A binder at this site on the holo-[acyl-carrier-protein] synthase of Clostridia faces a mixed chemical problem. The surface, mostly helical with a short stretch of strand, sets arginines and lysines beside nonpolar side chains and acidic groups, each of which costs something to bury against an unsuitable partner. The binder was a 114-residue nanobody, numbered here sequentially rather than by an antibody scheme. All structures and binding changes below are computational predictions, not observations.

Target sequence: MIYGIGVDTTSVSRIEKSMKSDSFMRRVFGADELCMFEKKNYSAETVAANFAAKEALSKALGCGIMGFSLCEAQALRGENGVPYYKLSGKLEETIKEKKLRCLLSLTHEGGFATAFAVLEEEEN

Starting nanobody: QVQLVESGGGLVQVGGSLRLSCVVSGSEFELYFIGWYRQAPGKRREMVADIGVDGDTEYAGSVKGRFTISRDNAKKTSYLQMNNVKPEDTGVYYCRLGDSSDYWGQGTQVTVSS

Predicted starting complex, target first:
């Protein structure tokens, strides 16, 4: 059963400006995300998509931007580029307590990145 | 819980000045851009100004050169300095944290009188 869904659209150019701040990058993104960005030459589209993914997840939980530190929700890419969440900290504990699975879809076009998050109740 | 509280609104004469404040609590304020919007009666809410994490600013054409947005991360506050105000600046002014439509303040009324 669907627990919640969230969508967020983020300006790539706005994120590109924010990327100039080391504090922004280190506080928003987890170590695995930073490593991934380095391999992708810090593409602003990729960084914007990852930022949107965190906002989408907070909306899906119904907590808005309050529910967790942004770096606790890492958006990574698996085989064939399929996006997924890697969670940590209090966010991970909350998701486990609620017995939820987090699903992620990403796209970017026309200077914007969009993320869709689906929280699904675990069966069993 | 994130809360945004606008203040500083009121009655101001054409050509006068007014300074609005938006205090944000319960968030990592410094990691978000913040925007000011306004809504006249019967009209859609429109962007007035925003300020990024790095301090870069953007303005609506109708207010450029007259309004100045700023932020103080230590006080978790954004300011909108309104100079040389015009009757069309009348409306309710809102601040917004980040891209989330769920995080708006309650608004502060600005009324420009001749």
């Amino acid at each position: 059963m669907i627990y919640g869904i969230g969508v967020d659209t983020t300006s790539v150019s706005r994120i590109e400006k924010s990327m100039k701040s080391d504090s922004f990058m280190r506080r928003v993104f987890g170590a695995d995300e930073l490593c991934m960005f380095e391999k992708k030459n810090y593409s602003a589209e990729t960084v914007a998509a990852n930022f949107a993914a965190k906002e989408a997840l907070s909306k899906a939980l119904g907590c808005g931007i309050m529910g967790f530190s942004l770096c606790e929700a890492q958006a990574l890419r698996g085989e064939n580029g399929v996006p997924y969440y890697k969670l940590s900290g209090k966010l991970e504990e909350t998701i486990k307590e609620k017995k939820l699975r987090c699903l992620l879809s990403l796209t970017h076009e026309g200077g914007f990145a969009t993320a869709f998050a689906v929280l699904e109740e675990e069966e069993n | 819980q994130v809360q945004l509280v606008e203040s500083g609104g009121g009655l101001v004469q054409v050509g006068g000045s007014l300074r609005l404040s938006c205090v944000v609590s319960g968030s990592e304020f410094e990691l978000y851009f913040i925007g000011w919007y306004r809504q006249a009666p019967g009209k859609r809410r429109e962007m007035v100004a925003d300020i990024g994490v790095d301090g870069d600013t953007e303005y609506a054409g109708s207010v450029k050169g007259r309004f100045t947005i700023s932020r103080d991360n230590a006080k978790k506050t954004s300011y909108l300095q309104m100079n040389n105000v015009k009757p069309e600046d009348t409306g309710v002014y809102y601040c917004r944290l980040g891209d989330s439509s769920d995080y708006w303040g309650q608004g502060t009324q600005v009324t420009v009188s001749s």

Each mutant was made from, and compared with, the running best, initially the starting nanobody. Changed residues belong to the binder, and the partners they touch belong to the target.

## Mutant 1

The changes p.Tyr32Ala/p.Asp56Glu replaced a CDR1 tyrosine that packed against Ile65 and a CDR2 aspartate that grazed Lys17. The calculation disfavored the pair. No reliable binding mode emerged; loss of the aromatic ring was a plausible cause, but the changes could not be separated.

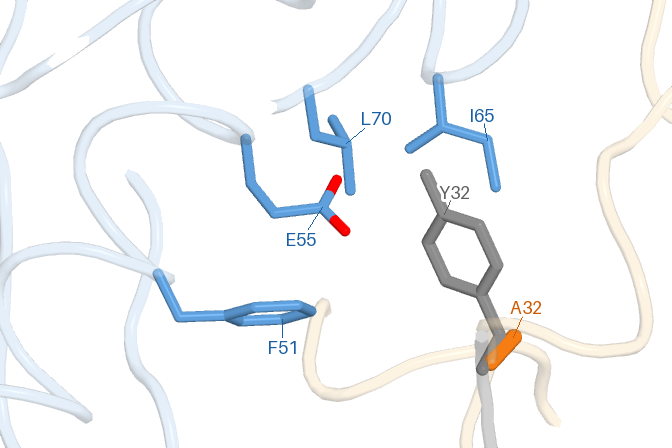
Position 32 (p.Tyr32Ala) near target Phe51, Glu55, Ile65 and Leu70, with the old side chain gray, the new one orange and target residues blue. Here and below, any dashes link polar atoms that lie close in one sampled model; a bond that most other predictions lack is treated as absent in the text.

## Mutant 2

In CDR3, p.Asp99Leu removed a salt bridge to Arg14. The calculation was essentially indifferent, and the starting design stayed. Leu99 packed against Arg14, Ile15, Phe24 and Phe51, while binder Ser100 gained hydrogen bonds to Asp8 and Thr10. These gains may have roughly repaid the lost ion pair.

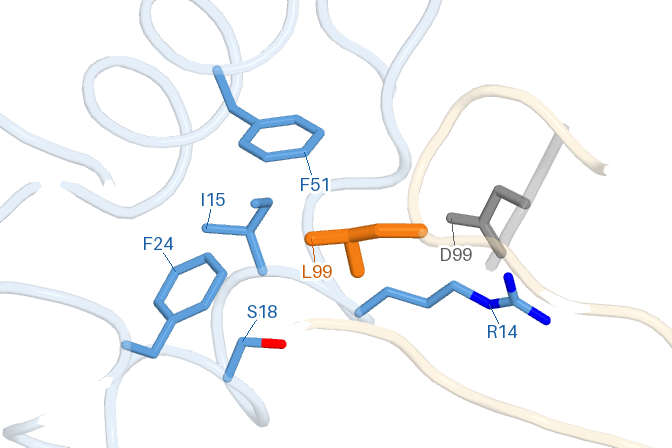
The p.Asp99Leu change among target Arg14, Ile15, Phe24 and Phe51, with the old binder overlaid on the new pose.

## Mutant 3

Glu58 in CDR2 formed a salt bridge with Lys17 before p.Glu58Asn. This was neither favored nor disfavored, and was not retained. Asn58 hydrogen-bonded to the same lysine, suggesting that a neutral polar partner sufficed.

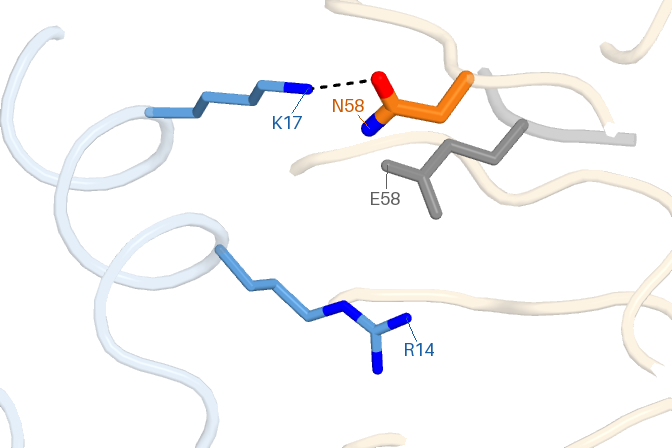
The p.Glu58Asn change beside target Arg14 and Lys17.

## Mutant 4

The set p.Tyr32Trp/p.Phe33Ser/p.Val53Tyr/p.Asp54Tyr altered CDR1 and CDR2. Tyr32 had rested on Ile65, Phe33 on Arg14, and Val53 on Ser18 and Phe24; Asp54 had only brushed Lys17 and Lys20. The mutant was disfavored and could not be placed with confidence. The added aromatic bulk may have crowded the interface, though no single change could be blamed.

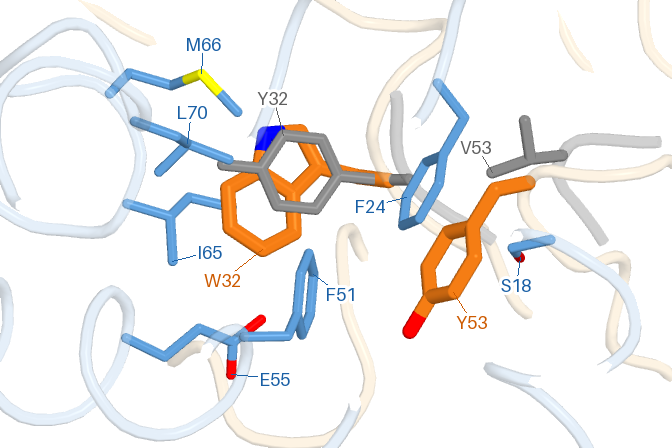
The p.Tyr32Trp and p.Val53Tyr changes with target Ser18, Phe24, Phe51 and Ile65.

## Mutant 5

On its own, p.Phe33Gln replaced the CDR1 ring lying against Arg14. The calculation strongly favored it, making it the running best. Gln33 still packed on Arg14 and added hydrogen bonds to that residue's backbone and to Ser18. The pose shifted: binder Tyr32 now hydrogen-bonded to Glu55 and Asp54 to Ser21, while Tyr103 lost its bond to the Ile65 backbone. The gain probably came from supplying polar partners that phenylalanine could not offer this helix.

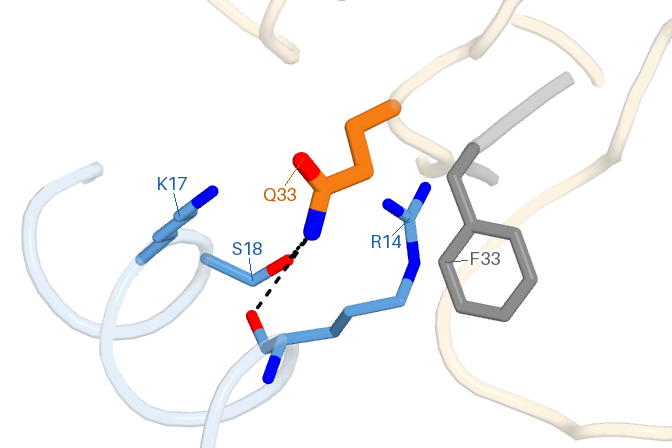
The p.Phe33Gln change beside target Arg14, Lys17 and Ser18.

## Mutant 6

Next came p.Gly26Glu/p.Ser27Asn/p.Asp99Glu/p.Tyr103Phe. Gly26 and Ser27 in CDR1 had skimmed Ile65. In CDR3, Asp99 had bonded to Arg14, Ser18 and the Ser11 backbone and touched Ile15, while Tyr103 had packed on Glu55 and Lys59, hydrogen-bonding to the former. The combination was disfavored by the calculation.

Glu26 found no stable partner, and Asn27 grazed Met66. Glu99 reached Phe24 and Phe51 but lost the salt bridge, and Phe103 kept only Lys59. An unpaired carboxylate among aromatic rings and the missing tyrosine hydroxyl were both possible costs.

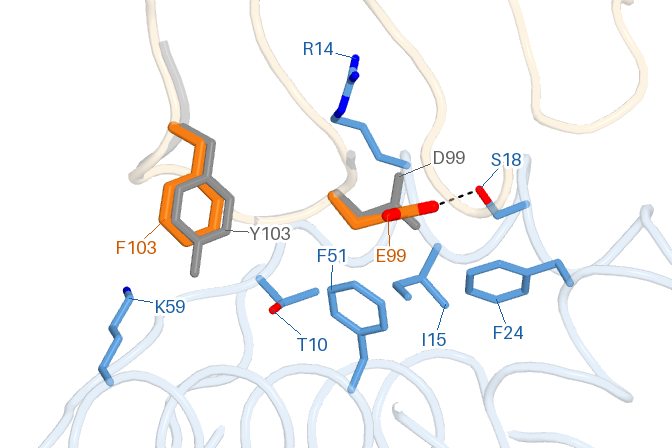
The p.Asp99Glu and p.Tyr103Phe changes with target Arg14, Phe24, Phe51 and Lys59.

## Mutant 7

With p.Asp54Glu/p.Tyr103Trp, the residues hydrogen-bonded to Ser21 and Glu55, respectively, were both enlarged. The calculation strongly disfavored the result. No dependable pose was obtained, so there were no new contacts to explain the loss.

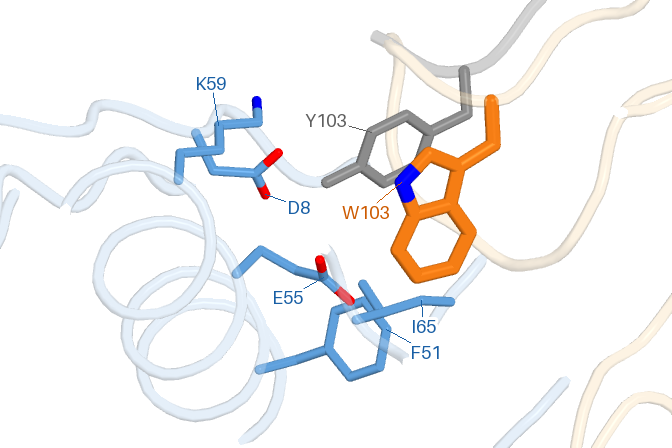
Position 103 (p.Tyr103Trp) near target Glu55, Lys59 and Ile65.

## Mutant 8

Here p.Asp54Glu was made alone, lengthening the CDR2 side chain that packed on and hydrogen-bonded to Ser21. Predicted binding was about unchanged, and the running best stood. Glu54 preserved those interactions, although binder Tyr32 lost its bond to Glu55. The preceding loss therefore seemed to require Trp103, alone or in combination, in this background.

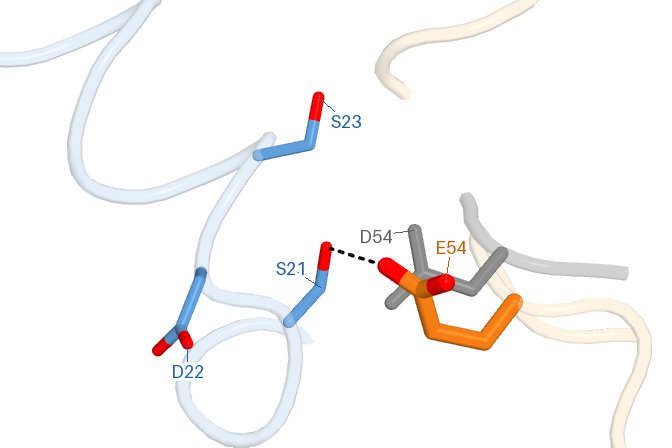
The p.Asp54Glu change beside target Ser21, Asp22 and Ser23.

## Mutant 9

The changes p.Ser27Asp/p.Gln33Trp/p.Val53Gln/p.Asp99Ile spanned all the CDRs. Ser27 had grazed Ile65, Gln33 had bonded to Arg14 and Ser18, Val53 had packed on Ser21, and Asp99 had held its salt bridge to Arg14. This set was favored by the calculation and carried forward.

In a shifted pose, Trp33 lay against Arg14 and Lys17 and kept a hydrogen bond to Ser18, which Gln53 also bonded. Ile99 packed on Arg14, Ile15, Phe24 and Phe51, and Asp27 lightly touched Arg27. Nonpolar packing alongside continued pairing of Ser18 may explain the gain, but no change was isolated, and leucine at 99 had been neutral.

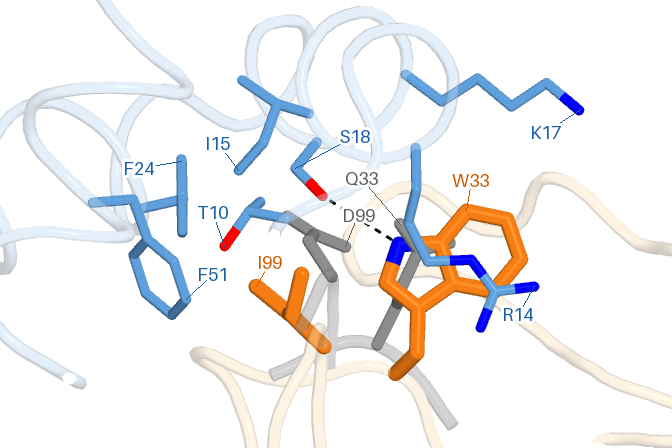
The p.Asp99Ile and p.Gln33Trp changes with target Arg14, Ile15, Lys17, Ser18, Phe24 and Phe51.

## Mutant 10

Before p.Leu31Phe/p.Asp56Glu/p.Ile99Met/p.Ser101Tyr, Leu31 in CDR1 packed on Arg27 and Asp56 formed a salt bridge with Lys20. In CDR3, Ile99 occupied the nonpolar patch and Ser101 hydrogen-bonded to Glu55. The mutant was heavily disfavored.

The pose moved, and Phe31 added Phe24 and Val28 to its partners. However, Glu56 lost the salt bridge, Met99 retained only Ile15 and Phe51, and Tyr101 merely brushed Thr9 and Lys59. Binder Glu58 and Ser100 also lost bonds to Arg14 and Thr10. The polar losses probably outweighed the extra packing.

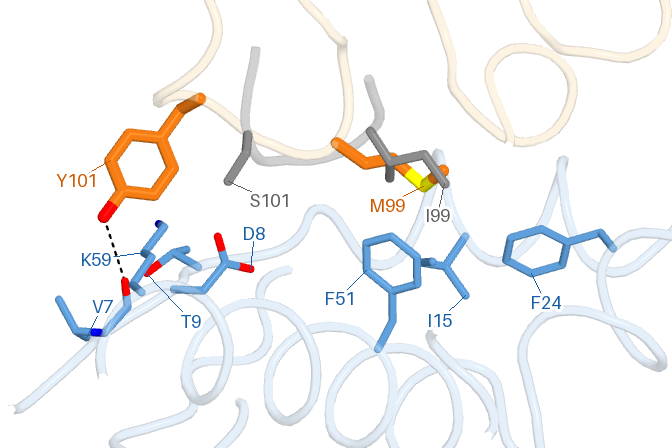
The p.Ile99Met and p.Ser101Tyr changes with target Thr9, Ile15, Phe51 and Lys59.

## Mutant 11

The single change p.Tyr32Glu put a carboxylate where a ring had packed on Ile65 and Met66. It was strongly disfavored by the calculation. Glu32 made no lasting contact, and the nanobody adopted a different pose. A charged group was presumably a poor substitute against this nonpolar surface.

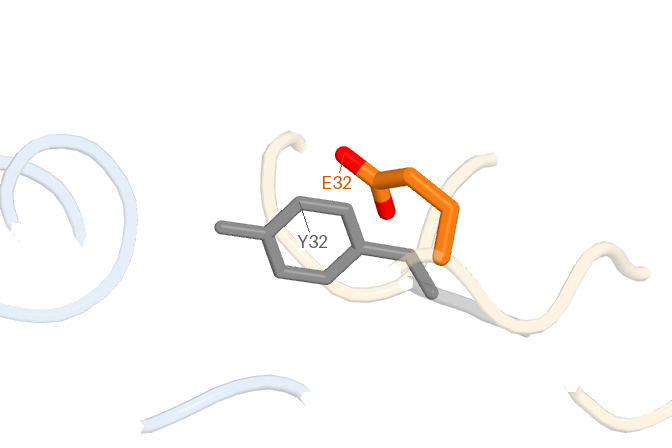
The p.Tyr32Glu change, with the old binder overlaid on the new pose and no target residue near enough to draw.

## Mutant 12

Ser100 in CDR3 hydrogen-bonded to Asp8, Thr10 and Glu55 until p.Ser100Gly removed its side chain. The calculation disfavored this by a wide margin. Gly100 only skimmed Thr9 and Thr10, and binder Asp54 and Asp56 lost hold of Lys20. The hydroxyl apparently anchored the loop to the target's strand, and glycine may also have made the loop more flexible.

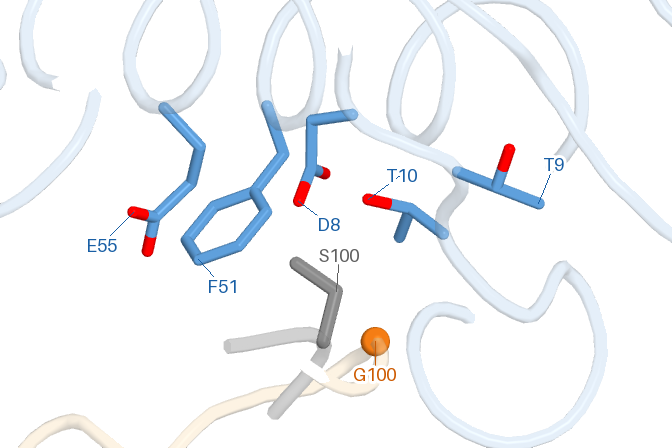
The p.Ser100Gly change near target Asp8, Thr9, Thr10 and Glu55.

## Mutant 13

In p.Gln53Ile/p.Ser101Thr, β-branched residues replaced the side chains hydrogen-bonded to Ser18 and Glu55, respectively. The pair was strongly disfavored. Ile53 packed on Ser18, Ser21 and Phe24 without a hydrogen bond, Thr101 only grazed Lys59, and the binder's contacts with Lys20 disappeared. Threonine's extra methyl may have kept its hydroxyl from Glu55, but either change could have been responsible.

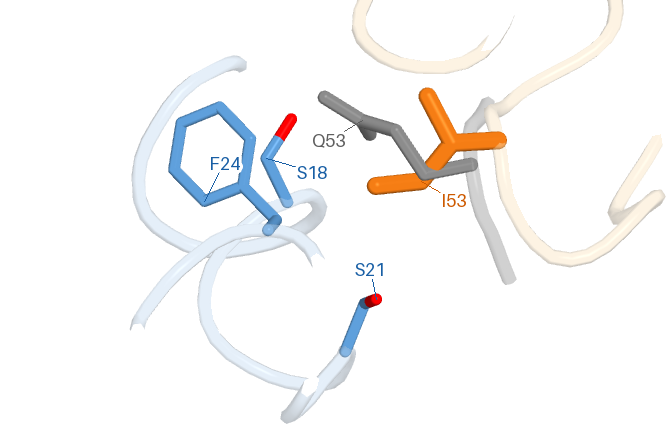
The p.Gln53Ile change beside target Ser18, Ser21 and Phe24.

## Mutant 14

The pair p.Glu28Leu/p.Asp54Glu altered a CDR1 glutamate that brushed Arg27 and a CDR2 aspartate that packed on Lys20. The calculation favored this mutant, which became the running best. Leu28 lightly touched Arg27 and Ile65, Glu54 packed on Lys20 and Ser21, and binder Gln53 also reached Ser21, although Ser100 lost its bond to Glu55. These modest differences did not clearly explain the gain. Glu54 had been neutral in an earlier background, which was not enough to credit Leu28.

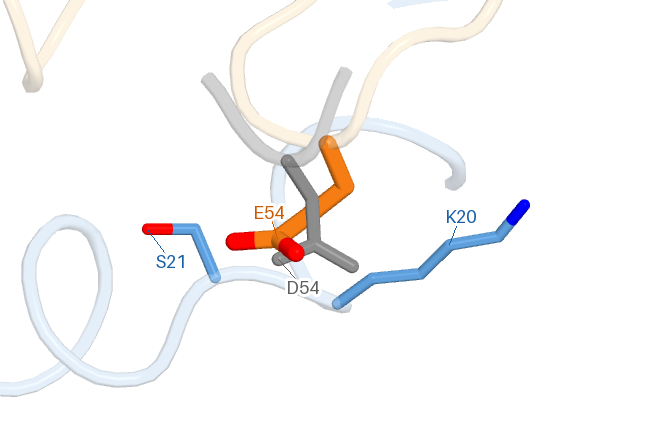
The p.Asp54Glu change beside target Lys20 and Ser21.

## Mutant 15

For p.Leu28Phe/p.Tyr32Phe/p.Glu58Asp/p.Tyr103Gly, the outgoing Leu28 had skimmed Arg27 and Ile65, and Tyr32 had come to rest on Phe51. Glu58 had formed salt bridges with Arg14 and Lys17, and Tyr103 had packed on Ile65. The calculation weighed heavily against the set, yielding no trustworthy pose. Removing the ring at 103 or shortening the acid at 58 might have contributed, but the cause remained unresolved.

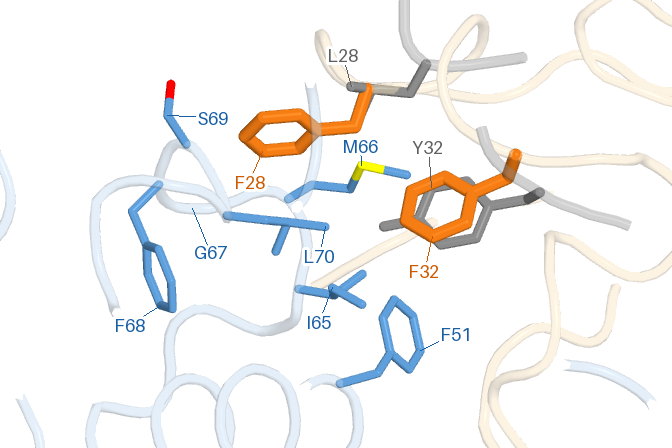
The p.Tyr32Phe and p.Leu28Phe changes with target Phe51, Ile65, Met66 and Phe68.

## Mutant 16

Made alone, p.Tyr103Trp enlarged the CDR3 ring lying on Ile65. The calculation showed no real preference, and tyrosine was kept. Trp103 packed on Ile65 and Met66. The contrast with mutant 7 may reflect the intervening pose shift, after which Tyr103 no longer had a bond to Glu55 to lose.

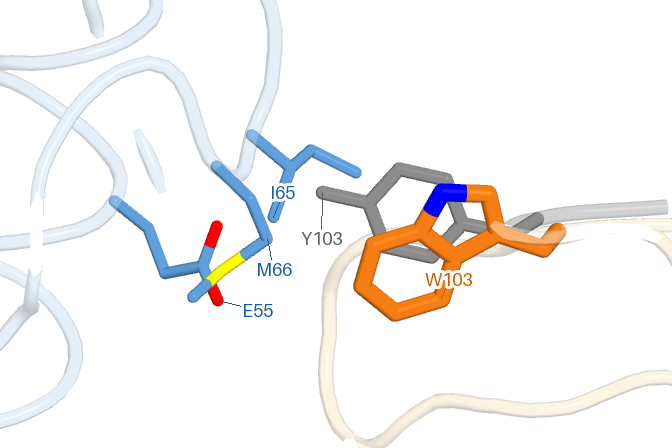
The p.Tyr103Trp change near target Glu55, Ile65 and Met66.

## Mutant 17

The change p.Gly26Ser added a side chain at a CDR1 position with no persistent target contact. It proved neutral in the calculation and was not adopted. Ser26 grazed Met66, while binder Asp27 lost a backbone hydrogen bond to Arg27. The position seemed too peripheral for so small a change to matter.

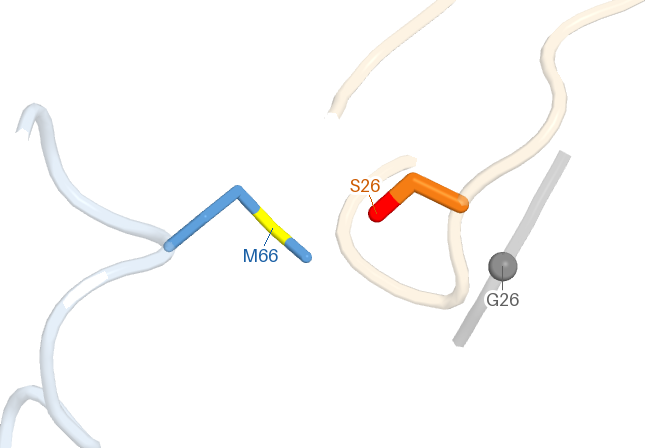
The p.Gly26Ser change near target Met66.

## The resulting design

Mutant 14 was the best overall, strongly favored over the start by the calculation and modelled with a confident interface. Relative to the starting nanobody, it carried p.Ser27Asp/p.Glu28Leu/p.Phe33Trp/p.Val53Gln/p.Asp54Glu/p.Asp99Ile.

Final nanobody: QVQLVESGGGLVQVGGSLRLSCVVSGDLFELYWIGWYRQAPGKRREMVADIGQEGDTEYAGSVKGRFTISRDNAKKTSYLQMNNVKPEDTGVYYCRLGISSDYWGQGTQVTVSS

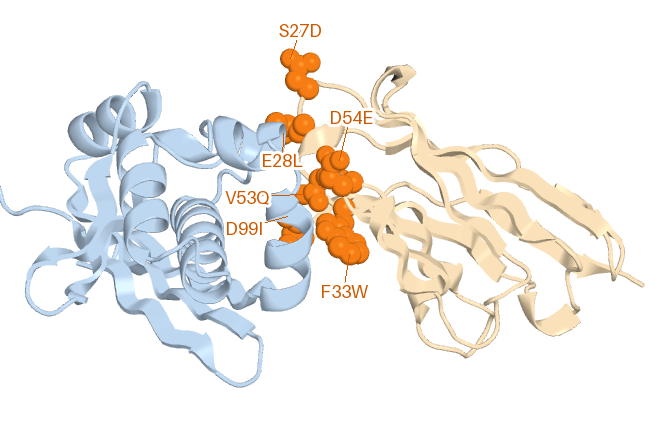
The whole final complex, with the target pale blue, the binder pale orange and side chains differing from the start as orange spheres.

The predictions favored a binder that combined packing with well-placed hydrogen bonds. Position 33 was best served by a side chain able both to lie on target Arg14 and to bond to Ser18, as glutamine and tryptophan did, with binder Gln53 also pairing that serine. In CDR3, the preferred design set Ile99 against target Ile15, Phe24 and Phe51, followed by small hydroxyl residues: Ser100 for Asp8 and Thr10, and Ser101 for Glu55. It kept aromatic rings at 32 and 103, against Phe51 and Ile65. Binder acids at 30, 50, 56 and 58 met the target's basic Arg27, Arg14, Lys20 and Lys17, although asparagine at 58 was tolerated early on.

The clearest changes to avoid were an acid at 32 and glycine at 100. Larger residues at 101 were also suspect, though tested only in combination. Extra nonpolar contact did not improve predicted binding when it came at the expense of the polar anchors.